Scientist: Which surface of the target, a cold shock domain-containing protein from the Terrabacteria group, does this nanobody cover?

The target is MERGVVKWFDGRMGYGFVVDAQGRDVFLHRRVLRRAGRRRLDPGEIVEYEAEVTPRGIKITQLVVRAREPLE

The starting binder is QVQLQESGGGLVQAGGSLRLSCAASGQTSSITTMGWFRQAPGKEREFVALINLRDGSTYYADSVQGRFTISRDNAETTVYLQMNSLKPEDTAVYYCAANDIDDDDGDYFFQYWGQGTQVTVSS

The two are predicted to dock like this:
């Protein structure tokens, strides 16, 4: 699994983005988040994920949410 | 069921500006989000900007923050991307994308896409 930091997630739109170690925005759909047992994510949360590179972009296919980032 | 058509691409010198447009047609009343992705040759398609059509909230990739502005026409389902201070690394095909809240095509990504418009920024 790769590790990333939540940039933002908008529950009304149904998606958000995680920033990978290279600074790229990786798309997160709410249904993938819901399968991970979460409905919300806040900016700065640490996640581990599997992603797929598609012709239309990089999307998260599986997500595990870790404890909140300790530096606040 | 929804068709997206981009326009406004072209060739521009570094430091210049362009404005892209994306018009949605068809059954557009369920569309909640529109935005822009881009793809340079040999690279993955990457997020550029999104607008929430319900409340006007906007989101940008870090690489374009402060230089690009996404906006919408309230009377029609049309969004714009104002691109200022263009750099050669902004050279790409720009794709309009749209989604609705009930989108579940099994791909878990944006449902509607345009054909793309080329933006070329010369040094």
């Amino acid at each position: 699994m790769e590790r990333g930091v939540v940039k933002w997630f908008d529950g009304r739109m149904g998606y958000g983005f995680v920033v990978d170690a290279q600074g790229r925005d990786v798309f997160l759909h709410r249904r993938v988040l819901r399968r991970a047992g979460r409905r919300r994510l806040d900016p700065g949360e640490i996640v581990e994920y599997e992603a797929e590179v598609t012709p239309r972009g990089i999307k998260i296919t599986q997500l595990v949410v870790r404890a909140r980032e300790p530096l606040e | 069921q929804v068709q997206l058509q981009e326009s406004g691409g072209g060739l521009v010198q570094a430091g210049g500006s362009l404005r892209l447009s994306c018009a949605a047609s068809g059954q557009t009343s369920s569309i909640t989000t529109m935005g822009w992705f881009r793809q340079a040759p040999g690279k993955e398609r990457e997020f550029v900007a999104l607008i929430n059509l319900r409340d006007g909230s906007t989101y940008y990739a870090d690489s374009v923050q402060g230089r690009f502005t996404i906006s919408r026409d309230n009377a029609e389902t049309t969004v714009y991307l104002q691109m200022n201070s263009l750099k050669p690394e902004d050279t790409a095909v720009y794709y309009c994308a749209a989604n609705d809240i009930d989108d579940d095509d099994g791909d878990y990504f944006f449902q509607y896409w345009g054909q793309g418009t080329q933006v070329t920024v010369s040094s």

Colleague: It covers a sheet with exposed aromatics, the target's W8, Y15, F17 and F27, edged by basic residues such as R12, R31 and R56. Numbering is sequential along each chain, with no antibody scheme. All structures and effects here are computed predictions, not measurements.

Scientist: The binder's T33, in CDR1, touches the target's M13 and hydrogen-bonds to Y15, while Y108, in CDR3, lies against H29, R31, V32 and R35. How would T33V+Y108W change engagement?

Colleague: It weakens predicted engagement. V33 has no hydroxyl for Y15, and W108 moves to the target's F27, R56 and K59, apparently displacing the binder's F109. Either mutation could be responsible.

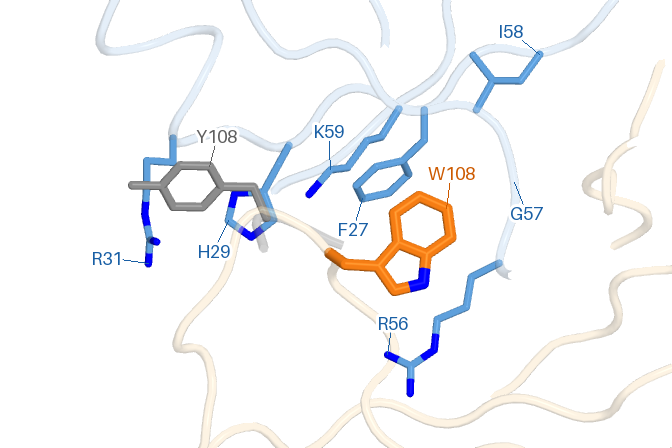
Y108W near the target's F27, R56 and K59, with the old side chain gray, the new one orange and target residues blue. Dashes in these pictures mark polar contacts in a single prediction; only those that persist from model to model count as bonds in the text.

Scientist: Back on the starting design, N52 in CDR2 rests against the target's M13. Is N52R deleterious to binding?

Colleague: Yes, it is predicted to be deleterious in this design. No reliable pose emerges, so there are no contacts to explain why.

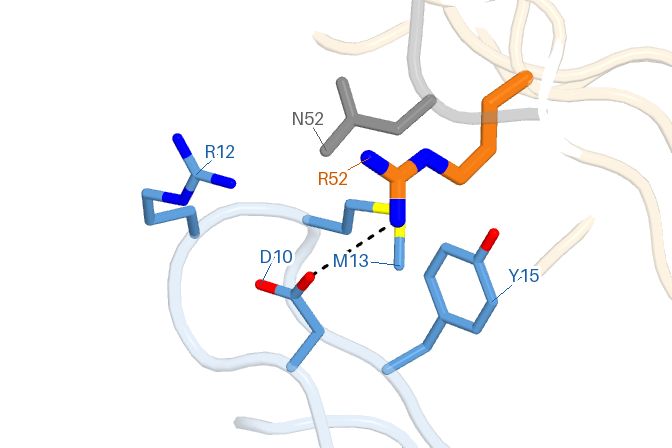
N52R beside the target's D10, R12 and M13.

Scientist: The binder's N99, in CDR3, has no consistent contact with the target. Does N99Y sacrifice binding strength?

Colleague: No, predicted strength improves greatly, making this the running best. Y99 lies against the target's Y15 and H29 and hydrogen-bonds to H29, while the binder's I101 gains packing on M13, G14 and R30. Tyrosine probably fills space that asparagine leaves empty, offering both a ring and a polar tip.

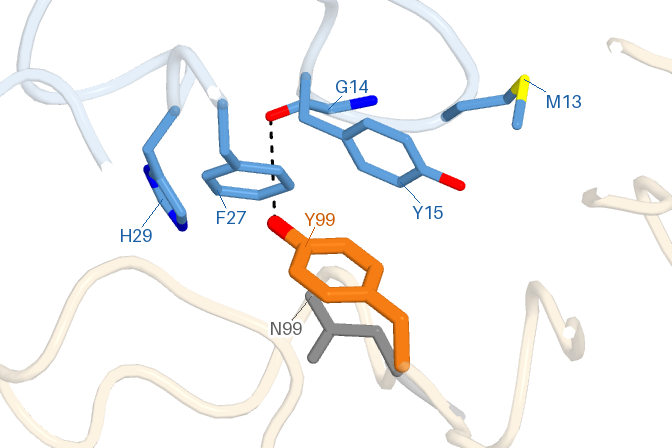
N99Y with the target's Y15, F27 and H29.

Scientist: With Y99 in place, L50 in CDR2 contacts the target's W8, Y15 and F17, and D107 in CDR3 makes a backbone hydrogen bond to K59. Say what L50F+D107H does to the interaction.

Colleague: It loosens the modelled interaction sharply. H107 keeps the backbone bond, but F50 loses W8. A rigid ring may fit this aromatic cluster less well than leucine, though removing an acid near a basic surface could also cost.

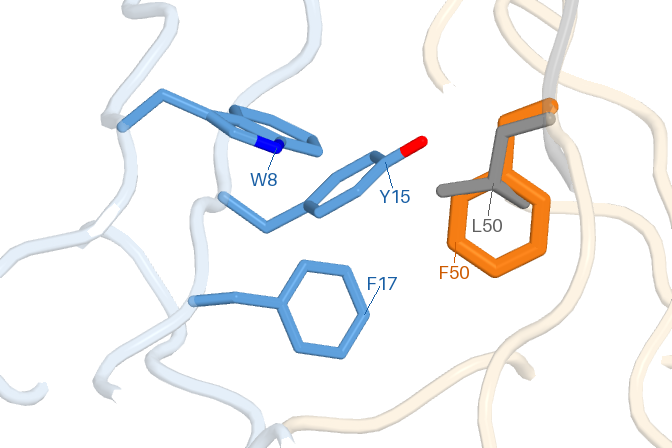
L50F against the target's W8, Y15 and F17.

Scientist: In the running best, Y108 touches the target's H29, R31, V32 and R35, and hydrogen-bonds to R35. How would Y108G change engagement?

Colleague: Predicted engagement weakens. G108 only grazes the target's F27 and H29. The binder's D104 gains a salt bridge to R30, but that apparently cannot replace the ring's packing against the short helix.

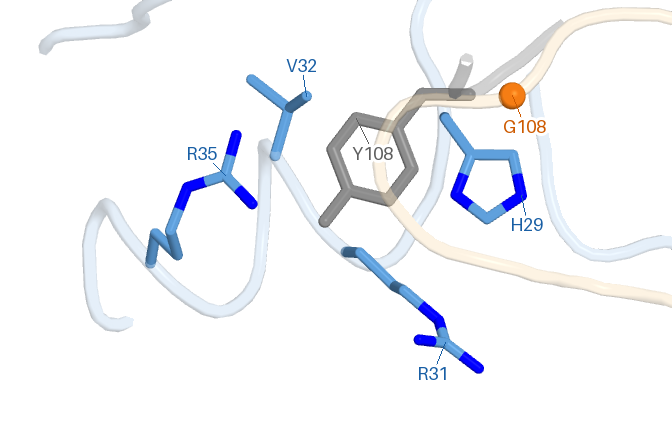
Y108G beside the target's H29, R31, V32 and R35.

Scientist: The binder's Y59, in CDR2, sits against the target's W8 and M13 and hydrogen-bonds to D10. Is Y59L deleterious?

Colleague: Yes, severely so in the prediction. L59 touches W8 and F17 but loses M13 and the bond to D10. Greasy bulk alone seems insufficient where an acid lies beside the hydrophobic patch.

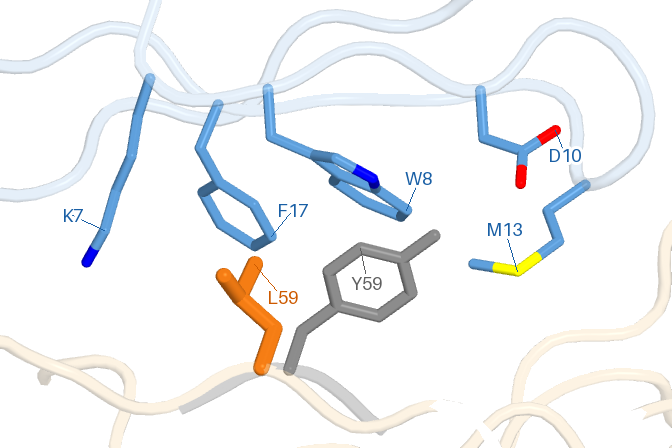
Y59L among the target's W8, D10, M13 and F17.

Scientist: Take that same Y59 together with Y99, which contacts the target's Y15 and H29. Does Y59K+Y99T sacrifice strength?

Colleague: Yes, much of the predicted strength goes, and the binder has no dependable placement. Losing both rings and their hydrogen bonds is a plausible cause, but their shares cannot be separated.

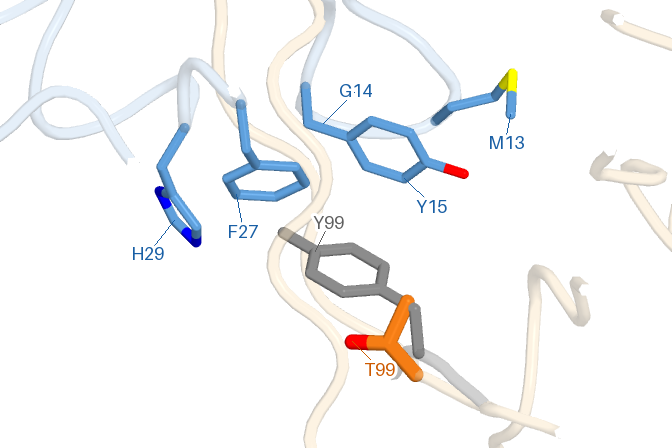
Y99T laid onto the earlier design's pose, near the target's Y15 and H29.

Scientist: I101, in CDR3, leans on the target's M13, G14 and R30. Say what I101D does to the interaction.

Colleague: Nothing notable; the predicted interaction holds, and the running best keeps isoleucine. D101 gives up the packing and makes a backbone hydrogen bond to R30. That packing may be dispensable, or an acid near arginine may compensate.

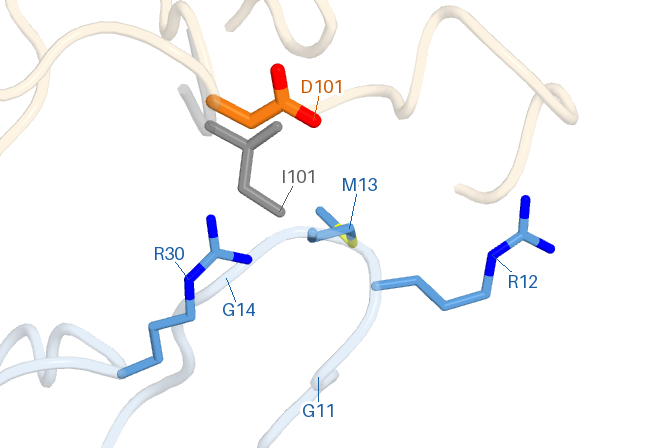
I101D near the target's M13, G14 and R30.

Scientist: Return to the binder's Y108, against the target's H29, R31, V32 and R35. How would Y108S change engagement?

Colleague: It weakens predicted engagement greatly. S108 just brushes F27 and H29, and the binder's I101 slips off M13 and G14. As with glycine, a small residue seems to leave the helix uncovered, though the contacts do not settle why serine costs more.

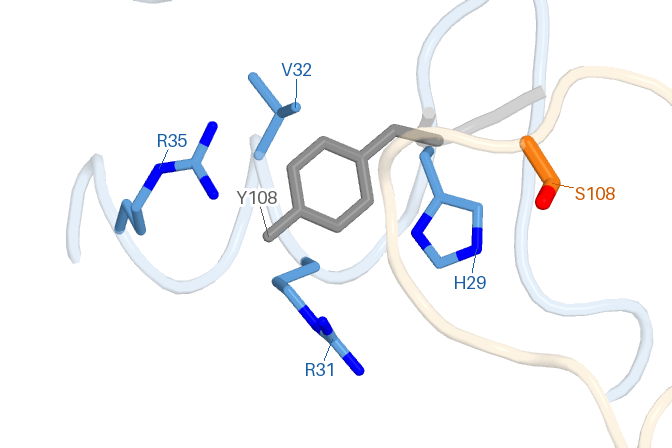
Y108S beside the target's H29, R31, V32 and R35.

Scientist: The binder's T33 touches the target's M13 and Y15, hydrogen-bonding to Y15, and R54 in CDR2 skims R12. Is T33S+R54S deleterious?

Colleague: No, it is predicted to be advantageous, and becomes the running best. S33 keeps the bond to Y15 with less packing, S54 has no stable contact, and the binder's Y59 gains packing on D10. Removing a positive charge near R12 may help, but neither mutation is seen alone.

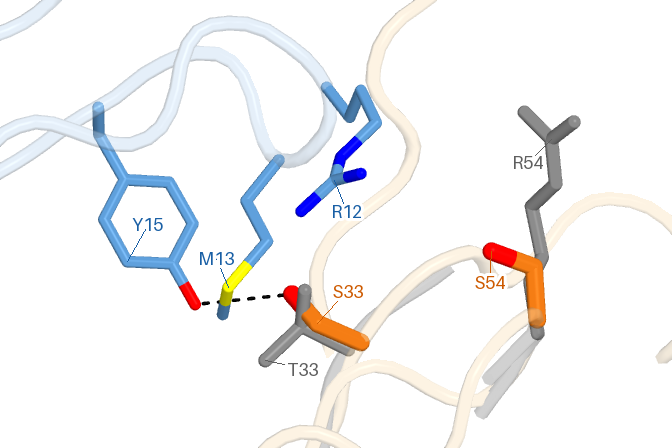
T33S+R54S with the target's R12, M13 and Y15.

Scientist: On that new background, Y99 still lies against the target's Y15 and H29 and hydrogen-bonds to H29. Does Y99L sacrifice strength?

Colleague: Yes, modelled strength drops. L99 retains Y15 but loses H29, and the binder's L50 lets go of W8. Leucine presumably supplies some of the packing while lacking tyrosine's reach and hydroxyl.

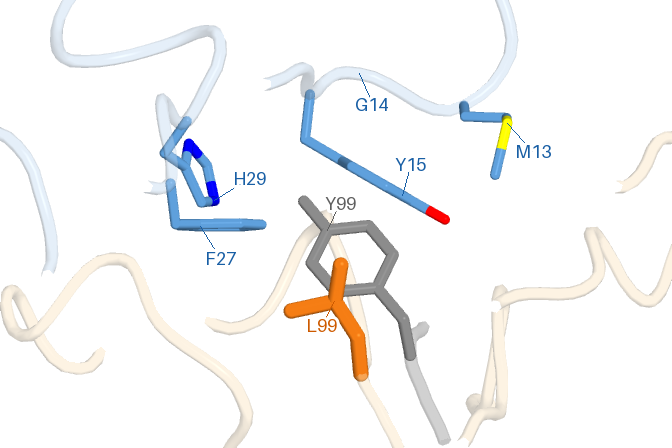
Y99L near the target's Y15 and H29.

Scientist: The binder's S33 hydrogen-bonds to the target's Y15, and I51 in CDR2 has only a glancing contact with M13. Say what S33G+I51R does.

Colleague: The predicted interaction loosens considerably. G33 loses the hydrogen bond, R51 finds no lasting partner, and the binder's L50 comes off F17. The missing hydroxyl may matter, or arginine may disturb a position that usually faces a nanobody's core.

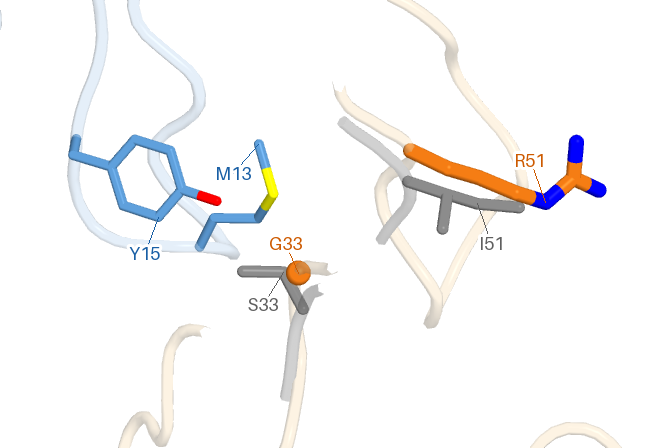
S33G+I51R beside the target's M13 and Y15.

Scientist: In CDR3, I101 touches the target's M13, G14 and R30, and F110 rests on Y15 and F27. How would I101G+F110P change engagement?

Colleague: Computed engagement falls steeply. G101 keeps only a backbone bond to R30, and P110 holds F27 but loses Y15. Since position 101 tolerates aspartate, I suspect the lost ring or proline's rigid backbone, although glycine could also unsettle the loop.

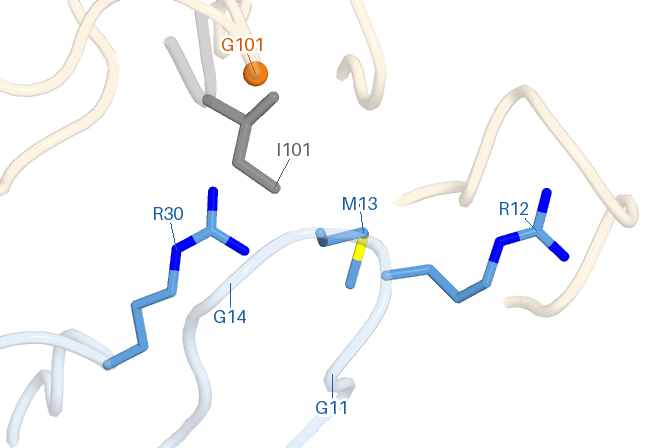
I101G near the target's M13, G14 and R30.

Scientist: The binder's F109 contacts the target's F27, R56, G57 and K59, next to F110 on Y15 and F27. Is F109L+F110I deleterious?

Colleague: Yes, strongly deleterious by prediction, with no trustworthy pose. Both replacements are hydrophobic, which suggests that at least one position needs a broad, flat ring against the target's aromatics.

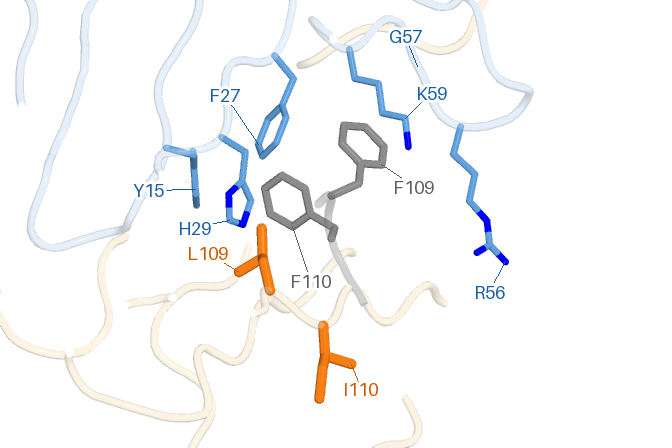
F109L+F110I laid onto the earlier design's pose, by the target's Y15, F27 and R56.

Scientist: In CDR2 of the running best, N52 touches the target's M13 and S57 grazes R12. Does N52R+S57R sacrifice strength?

Colleague: No, predicted strength improves, and this becomes the running best. R52 forms a salt bridge with the target's D10 and packs against R12 and M13, despite sharing R12's charge. R57 only skims D10, and the binder's S54 now hydrogen-bonds to R12. The salt bridge is a tempting explanation, but N52R alone sets the starting design back. The difference could lie in S57R or in the mutations carried forward, perhaps R54S clearing a nearby positive charge.

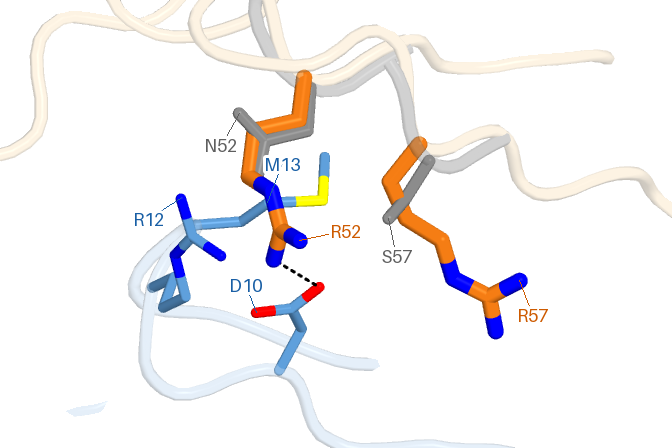
N52R+S57R around the target's D10, R12 and M13.

Scientist: D55, in CDR2, forms a salt bridge with the target's R12, and F109 lies against F27, R56, G57 and K59. Say what D55W+F109H does.

Colleague: It loosens the predicted interaction drastically, leaving the pose uncertain. Tryptophan cannot supply the salt bridge, and histidine is smaller and more polar than phenylalanine. Either change might account for the loss.

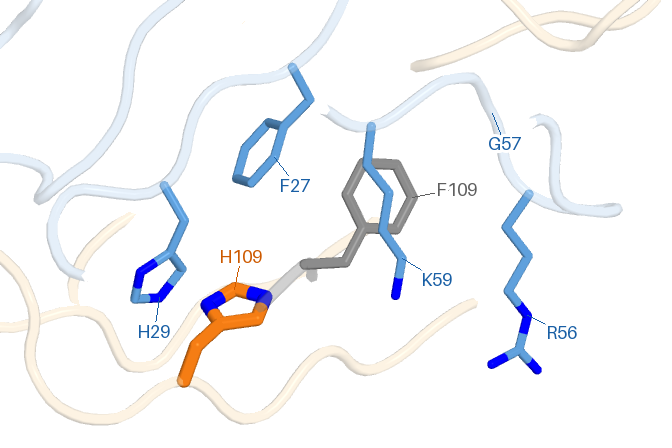
F109H laid onto the earlier design's pose, near the target's F27, R56 and K59.

Scientist: Which design is best overall?

Colleague: The one carrying T33S+N52R+R54S+S57R+N99Y. It is predicted to bind far better than the start, with a confidently modelled interface.

Its sequence is QVQLQESGGGLVQAGGSLRLSCAASGQTSSITSMGWFRQAPGKEREFVALIRLSDGRTYYADSVQGRFTISRDNAETTVYLQMNSLKPEDTAVYYCAAYDIDDDDGDYFFQYWGQGTQVTVSS

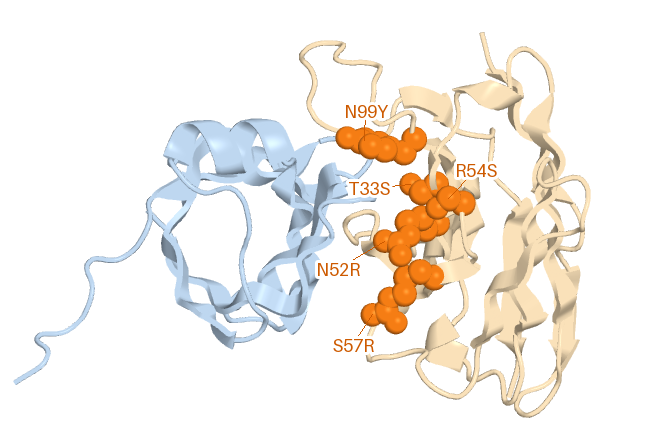
The final complex, with the target pale blue, the binder pale orange and side chains that differ from the start as orange spheres.

Scientist: What does this target want from a binder?

Colleague: The predictions favor aromatic coverage with well-placed polar groups. The clearest cases are the binder's tyrosines: Y99 on the target's Y15 and H29, Y59 on W8, D10 and M13, and Y108 against the helix at R31 and V32. Evidence from paired mutations also favors leucine at binder position 50, phenylalanines at 109 and 110, and a small hydroxyl-bearing residue at 33. Position 101 accepts either isoleucine or aspartate.

Around the rim, the best model pairs the binder's E44, D55, D62 and D104 with the target's R24, R12, K7 and R31, though none of these acids is changed alone. Arginine at binder position 52 can pair with D10, but is favored only alongside the other retained mutations. The predictions argue against shrinking the tyrosines, trading interface rings for aliphatic side chains, or assuming that a bigger ring fits better.